Scientist: The target is a Toprim domain-containing protein from unclassified Candidatus Bathyarchaeota: MPSIYLNRLSKEERRKLEIYRDLESLAYEMNLTLDAVIVEGSHDKATLKSLGFKIPILQVSCGRTFNQIVDDMVEKFKKVAILTDFDEEGERISRKLTELMERGGVKVDSFYRNSFKKLMKEAGLTTLESIYTLKQELFSRT

The starting binder is a nanobody, numbered sequentially along its chain: QVQLVESGGGLVQAGGSLRLSCAASGSDLSLFATGWYRQAPGKQRELVAAIVGKKFAEYADSVKGRFTLSRDNAKNTVYLQMNSLKPEDTAVYYCNVRTKDDYWGQGTQVTVSS

Structure prediction before any mutation:
Amino acid sequence: MPSIYLNRLSKEERRKLEIYRDLESLAYEMNLTLDAVIVEGSHDKATLKSLGFKIPILQVSCGRTFNQIVDDMVEKFKKVAILTDFDEEGERISRKLTELMERGGVKVDSFYRNSFKKLMKEAGLTTLESIYTLKQELFSRT
Amino acid sequence: QVQLVESGGGLVQAGGSLRLSCAASGSDLSLFATGWYRQAPGKQRELVAAIVGKKFAEYADSVKGRFTLSRDNAKNTVYLQMNSLKPEDTAVYYCNVRTKDDYWGQGTQVTVSS
């Protein structure tokens, strides 16, 4: 049942709530500006859906090579963003996919990746699926 | 199609100020990430300032505290107020609206002399 939960949010939790709302606003803009988004795995895909993404979300870690993913995308999409995790491995995957996609004629927009990275860093998060954990932390008390 | 009309560039002494304007038609700027990039000779184009979403302005570290980005939704225009200008700020400044087709202005030259 609902409770009086806004009075229970700490100053830090209210700040994180604001960052979460900024991530939702970013997702809204990306729905309007991109053809697709690429993530690492299925939990990341679910997380982006919960954030409000409506455009196609493609996974790297489903048994396909980077070249196979790129070949499929070149035929379908013109402009994409890569939202792999913001740790060292996620950044390496992002750089490799960017190289392959642009070689194949797909524009990779780094603006939204950089905006996500900044907002997530402000919330102390580096993995995409941790946004879902943050959502649970902020809203499960309601 | 989106059209972007830039104005306000020019020659200014170090320590001076300029205000760049970018008026848009064919799209509502409040729906899209909008801002300014710059490119100095021999360098890659870099982000200067952008409004992302409805609440969130991002600035390059080199311009924080000196440049202010604003948007007038009624005039569908974005502004860059540039204060305390340095020779290092010399570049062509481009207005950008990030729709599916990405729109760029023609660029306006800003030259800061010492």

All structures and binding outcomes here are computed, not measured.

The first step is E58Q+R98Q. Binder Glu58 rests against target Lys118, while Arg98 contacts target Phe111 and forms a salt bridge with Asp109. What happens?

Colleague: Computed binding goes up, and this becomes the working design. Both glutamines contact target Phe111, as does binder Leu47. Neutral side chains may suit that aromatic patch, though neither mutation is tested alone.

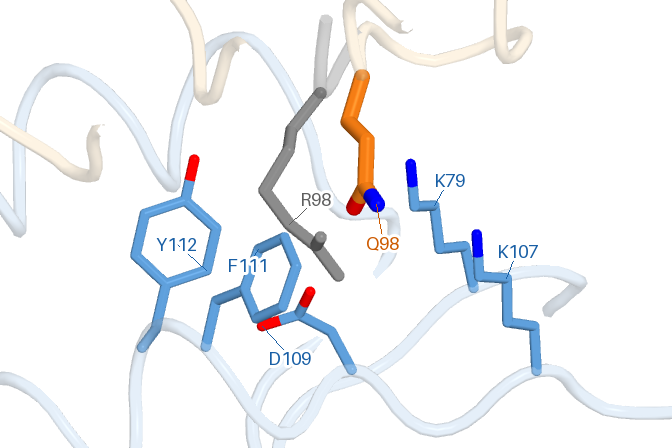
R98Q near target Asp109, Phe111 and Tyr112, with the old side chain gray, the new one orange and target residues blue. In every panel, a dashed line is a polar contact in that particular model; the text counts only contacts that most of the models share.

Scientist: Next is F32Y+D102G. Binder Phe32 contacts target Leu32, and Asp102 pairs with target Lys79 and Lys107.

Colleague: The calculation disfavors it. The binder sits differently, with Tyr32 lacking a steady partner and Gly102 only grazing target Tyr28. Losing the salt bridges plausibly contributes.

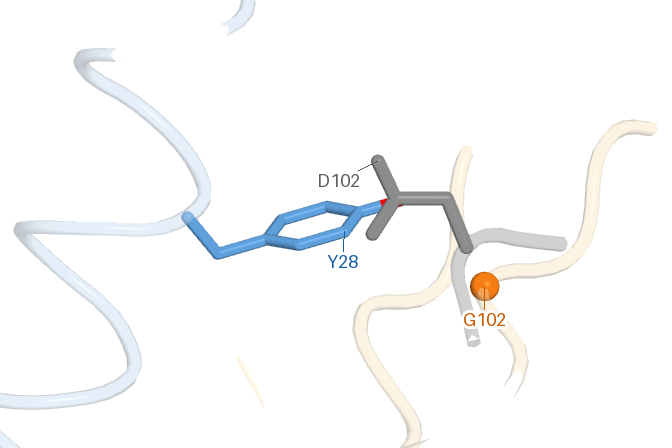
D102G and target Tyr28, with the old binder laid onto the new pose.

Scientist: What about A33N+A57E? Binder Ala33 touches target Phe111 and makes a backbone hydrogen bond to Glu29; binder Ala57 has no steady contact.

Colleague: Computed binding goes down sharply. The binder cannot be placed reliably, so there are no new contacts to explain why.

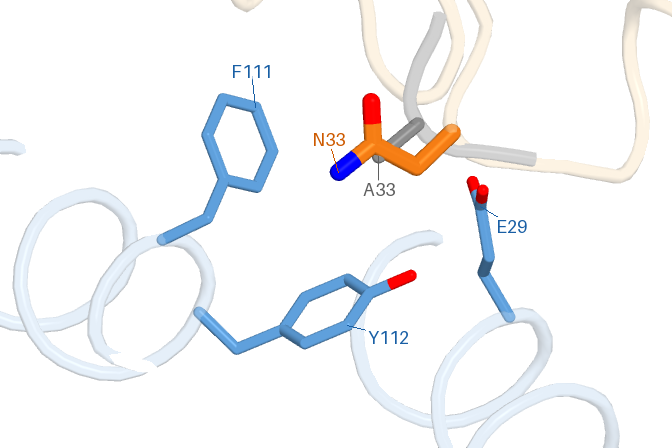
A33N with target Glu29, Phe111 and Tyr112.

Scientist: And F32W+K100F? Binder Phe32 and Lys100 both touch target Leu32. The lysine also contacts target Thr33, hydrogen-bonds to the Leu34 backbone and pairs with Asp35.

Colleague: That is far inferior by the score, again without a trustworthy placement. Phenylalanine cannot make lysine's polar bonds, which may be part of the cost.

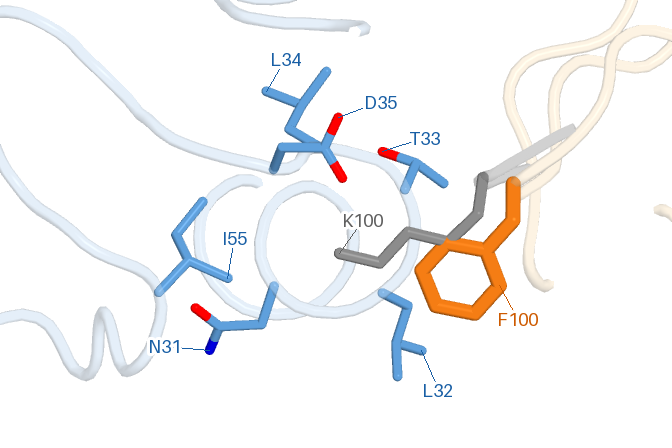
K100F with target Leu32, Thr33, Leu34 and Asp35.

Scientist: In CDR2, Val52 lies against target Phe111 and Tyr112, and Phe56 brushes target Lys118. How does V52G+F56V fare?

Colleague: It is favored by the calculation and becomes the working design. Gly52 makes only faint contact, but Val56 settles against target Ser115 and Leu119, and the binder's Ala57 backbone bonds to target Lys118. Smaller side chains may let the loop fit this helix better, despite the loss of binder Ala33's bond to Glu29 and binder Lys55's salt bridge to Asp22.

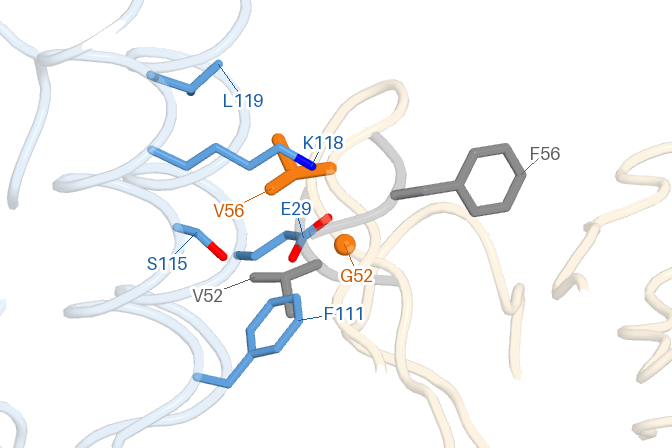
V52G+F56V near target Phe111, Ser115, Lys118 and Leu119, with the old binder laid onto the new pose.

Scientist: Then comes L31Y+G52P. Binder Leu31 skims target Tyr28, Glu29 and Leu32, while Gly52 skims target Leu26, Glu29 and Phe111.

Colleague: It is computed to be strongly unfavorable. Tyr31 meets target Tyr28 and Pro52 meets Leu26 and Phe111, but binder Val56 loses target Ser115. Proline may constrain the loop awkwardly, though the tyrosine could also be responsible.

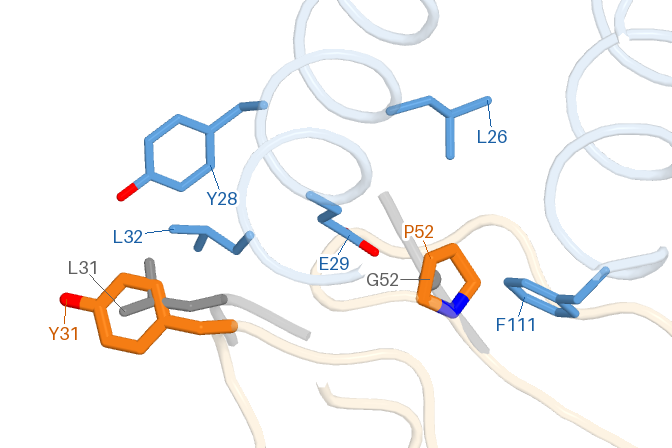
L31Y+G52P with target Leu26, Tyr28 and Phe111.

Scientist: What of G52V+Q98E? Binder Gly52 has those light contacts, and Gln98 makes a backbone hydrogen bond to target Thr33.

Colleague: Computed binding goes down a long way. Val52 contacts target Phe111, Tyr112 and Ser115, while binder Val56 loses Ser115 and Leu119. Glu98 pairs with target Lys79 but sits close to Asp109. Crowding in the loop and repulsion between the acids are both plausible.

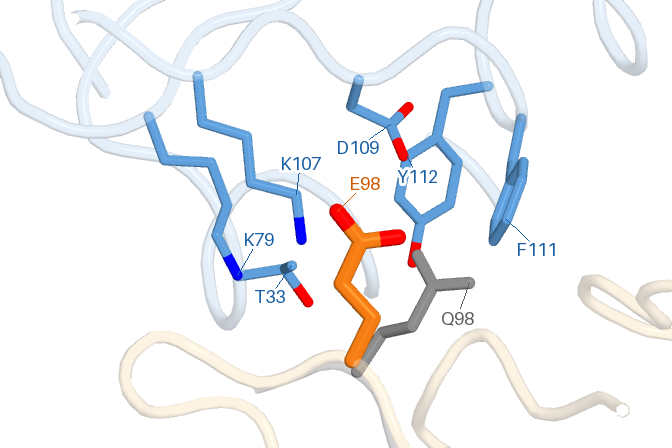
Q98E with target Thr33, Lys79 and Asp109.

Scientist: Now F32H+A57E. Binder Phe32 touches target Leu32, and Ala57 has its backbone bond to target Lys118.

Colleague: This one is inferior by the score. Glu57 keeps that bond, but His32 gives up Leu32 and only brushes target Thr33. A polar ring probably replaces the hydrophobic contact poorly.

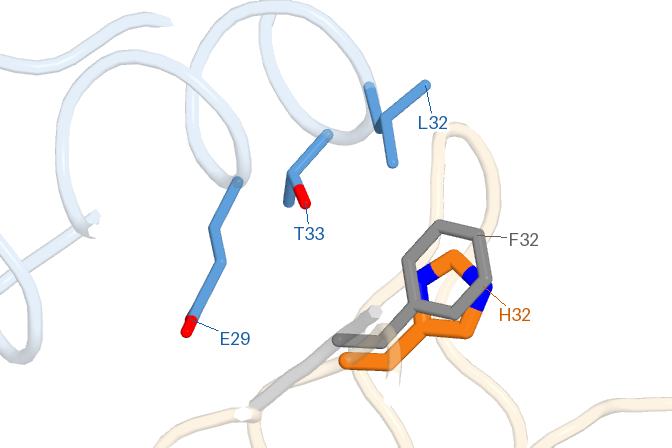
F32H with target Glu29, Leu32 and Thr33.

Scientist: How about K54R+A57I? Binder Lys54 touches target Asp22, and Ala57 still bonds to target Lys118.

Colleague: Computed binding goes up, and both mutations join the working design. Arg54 forms salt bridges with target Glu18 and Asp22, hydrogen-bonds with Glu18 and Ser25, and lies against Arg21 despite their like charges. Ile57 keeps the backbone bond, and binder Val56 adds target Asp22 and Leu26. Arginine's broad charged group seems suited to spanning these acids, although isoleucine may contribute.

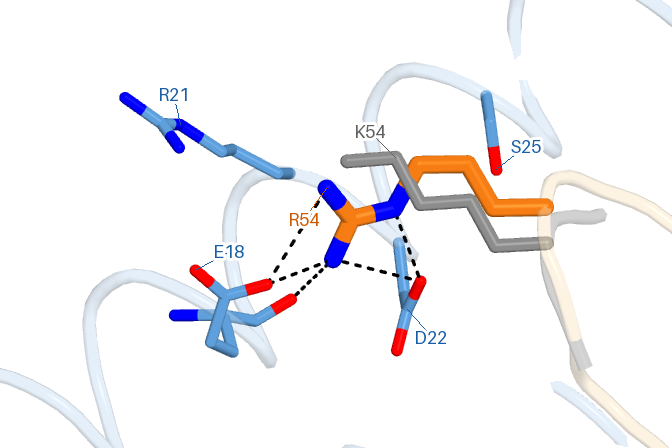
K54R with target Glu18, Arg21, Asp22 and Ser25.

Scientist: F32W+R54M changes that arginine and the binder's ring against target Leu32. What follows?

Colleague: The calculation heavily disfavors it. Trp32 still reaches Leu32. Met54 touches target Ser25 and makes a backbone bond to Glu29, but the salt bridges are gone, which likely accounts for some of the drop.

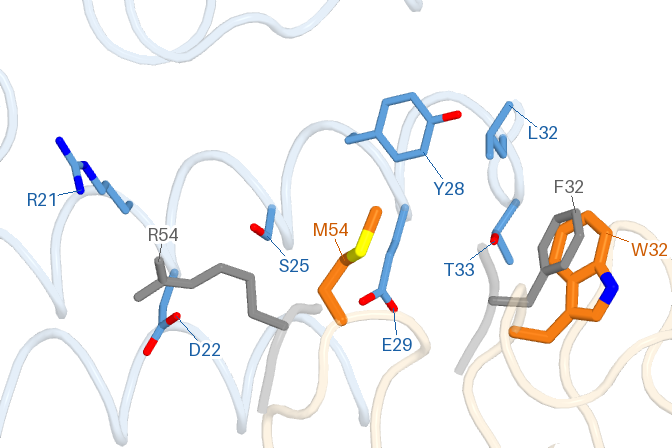
F32W+R54M with target Asp22, Ser25, Glu29 and Leu32.

Scientist: Take A33G+G53L. Binder Ala33 contacts target Phe111, and Gly53 makes a backbone hydrogen bond to target Glu29.

Colleague: It is computed to be very unfavorable, and no dependable arrangement emerges. Leucine might crowd a close backbone approach, but no contacts are available to confirm that.

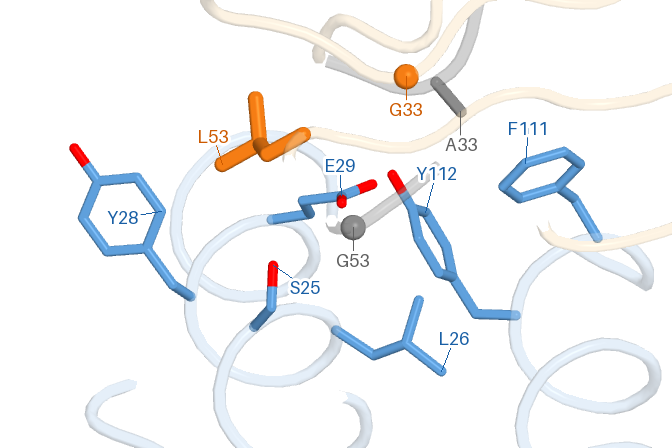
A33G+G53L with target Ser25, Glu29 and Phe111.

Scientist: And G53R+T99G? Both binder residues make backbone bonds, Gly53 to target Glu29 and Thr99 to target Lys79.

Colleague: By the score, it is much inferior. Both bonds survive, and Arg53 contacts target Tyr28 and Glu29. However, the binder shifts, and its Arg54 loses the Arg21 contact and the hydrogen bonds to Glu18 and Ser25. The added bulk may dislodge this neighbor.

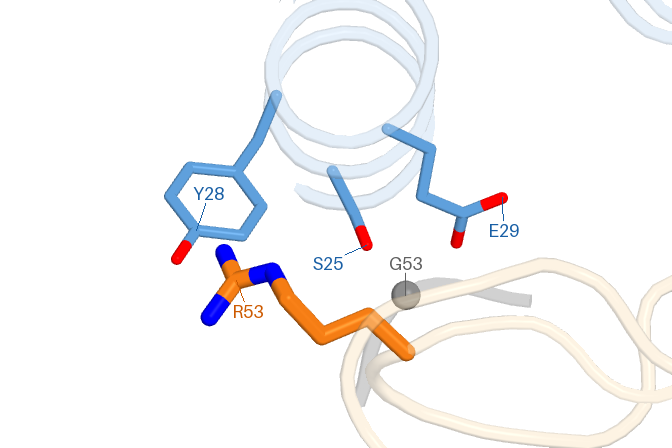
G53R near target Ser25, Tyr28 and Glu29, with the old binder laid onto the new pose.

Scientist: The next step is A33I+G52I. Binder Ala33 rests against target Phe111, which Gly52 only grazes.

Colleague: Computed binding goes down steeply. Both isoleucines contact target Phe111 and Tyr112, but binder Arg54 loses Arg21 and its bond to the Glu18 backbone, and binder Val56 loses Asp22. Filling space at the aromatic patch seems to spoil the fit elsewhere.

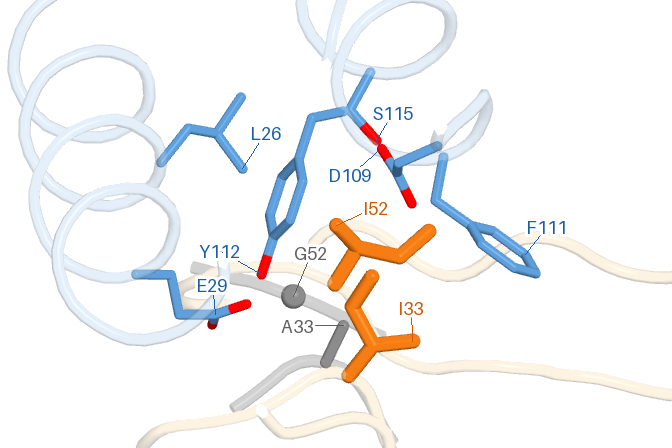
A33I+G52I with target Glu29, Phe111 and Tyr112.

Scientist: What does K100Y+D102P do in CDR3? Lys100 engages target Thr33, Leu34 and Asp35, while Asp102 pairs with target Lys79 and Lys107.

Colleague: It is strongly disfavored by the calculation, and the binder's position becomes uncertain. Neither replacement can form salt bridges, so lost charge pairing is a reasonable guess.

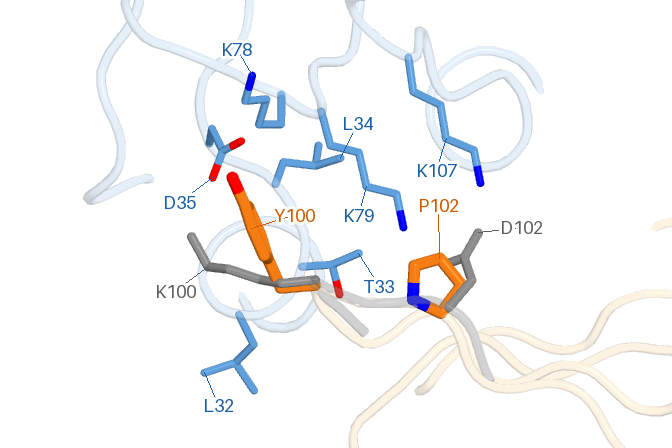
K100Y+D102P near target Asp35, Lys79 and Lys107, with the variant laid onto the earlier design's pose.

Scientist: And V56A+I57D? Binder Val56 contacts target Asp22, Leu26, Ser115 and Leu119, and Ile57 has the backbone bond to target Lys118.

Colleague: Computed binding goes down. Asp57 keeps the bond and adds a salt bridge to Lys118, but Ala56 only skims target Leu26, Phe111 and Ser115. The new charge pair apparently cannot repay the lost packing.

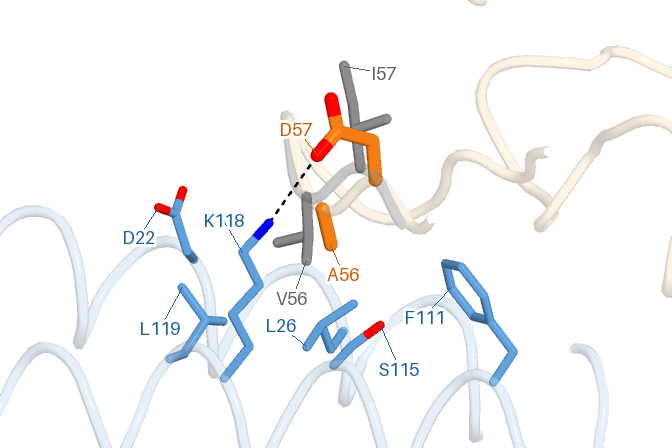
V56A+I57D with target Leu26, Ser115, Lys118 and Leu119.

Scientist: Which design comes out best overall?

Colleague: The working design carrying V52G+K54R+F56V+A57I+E58Q+R98Q. It is far superior to the start by the score, with a confidently predicted interface: QVQLVESGGGLVQAGGSLRLSCAASGSDLSLFATGWYRQAPGKQRELVAAIGGRKVIQYADSVKGRFTLSRDNAKNTVYLQMNSLKPEDTAVYYCNVQTKDDYWGQGTQVTVSS

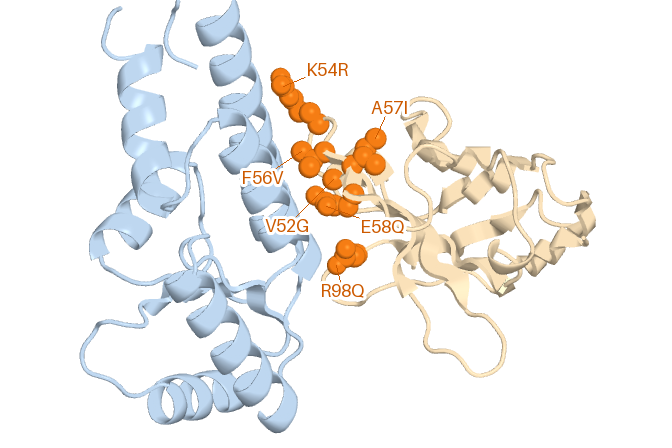
The final complex, with the target pale blue, the binder pale orange and side chains that differ from the start as orange spheres.

Scientist: So what does this target want from a binder?

Colleague: The mutations come in pairs, so preferences at single positions are inferences. In CDR2, the predictions favor arginine at 54 facing target Glu18 and Asp22, and a compact hydrophobic valine at 56 against target Leu26 and Leu119. They favor glycines at 52 and 53, probably for a close fit. Position 57 bonds to target Lys118 through its backbone and accepts isoleucine.

Around target Phe111, they favor small Ala33 and Ala50 and neutral Gln58, with binder Phe32 against target Leu32. In CDR3, they favor neutral Gln98 and complementary charges: Lys100 for target Asp35, and Asp102 for target Lys79 and Lys107.

The predictions argue against enlarging binder positions 52 or 53, replacing Phe32 or Ala33, placing acids at 57 or 98, and removing the charges at 54, 100 or 102. Extra local contact tends to be disfavored when it costs Arg54 or Val56 their partners.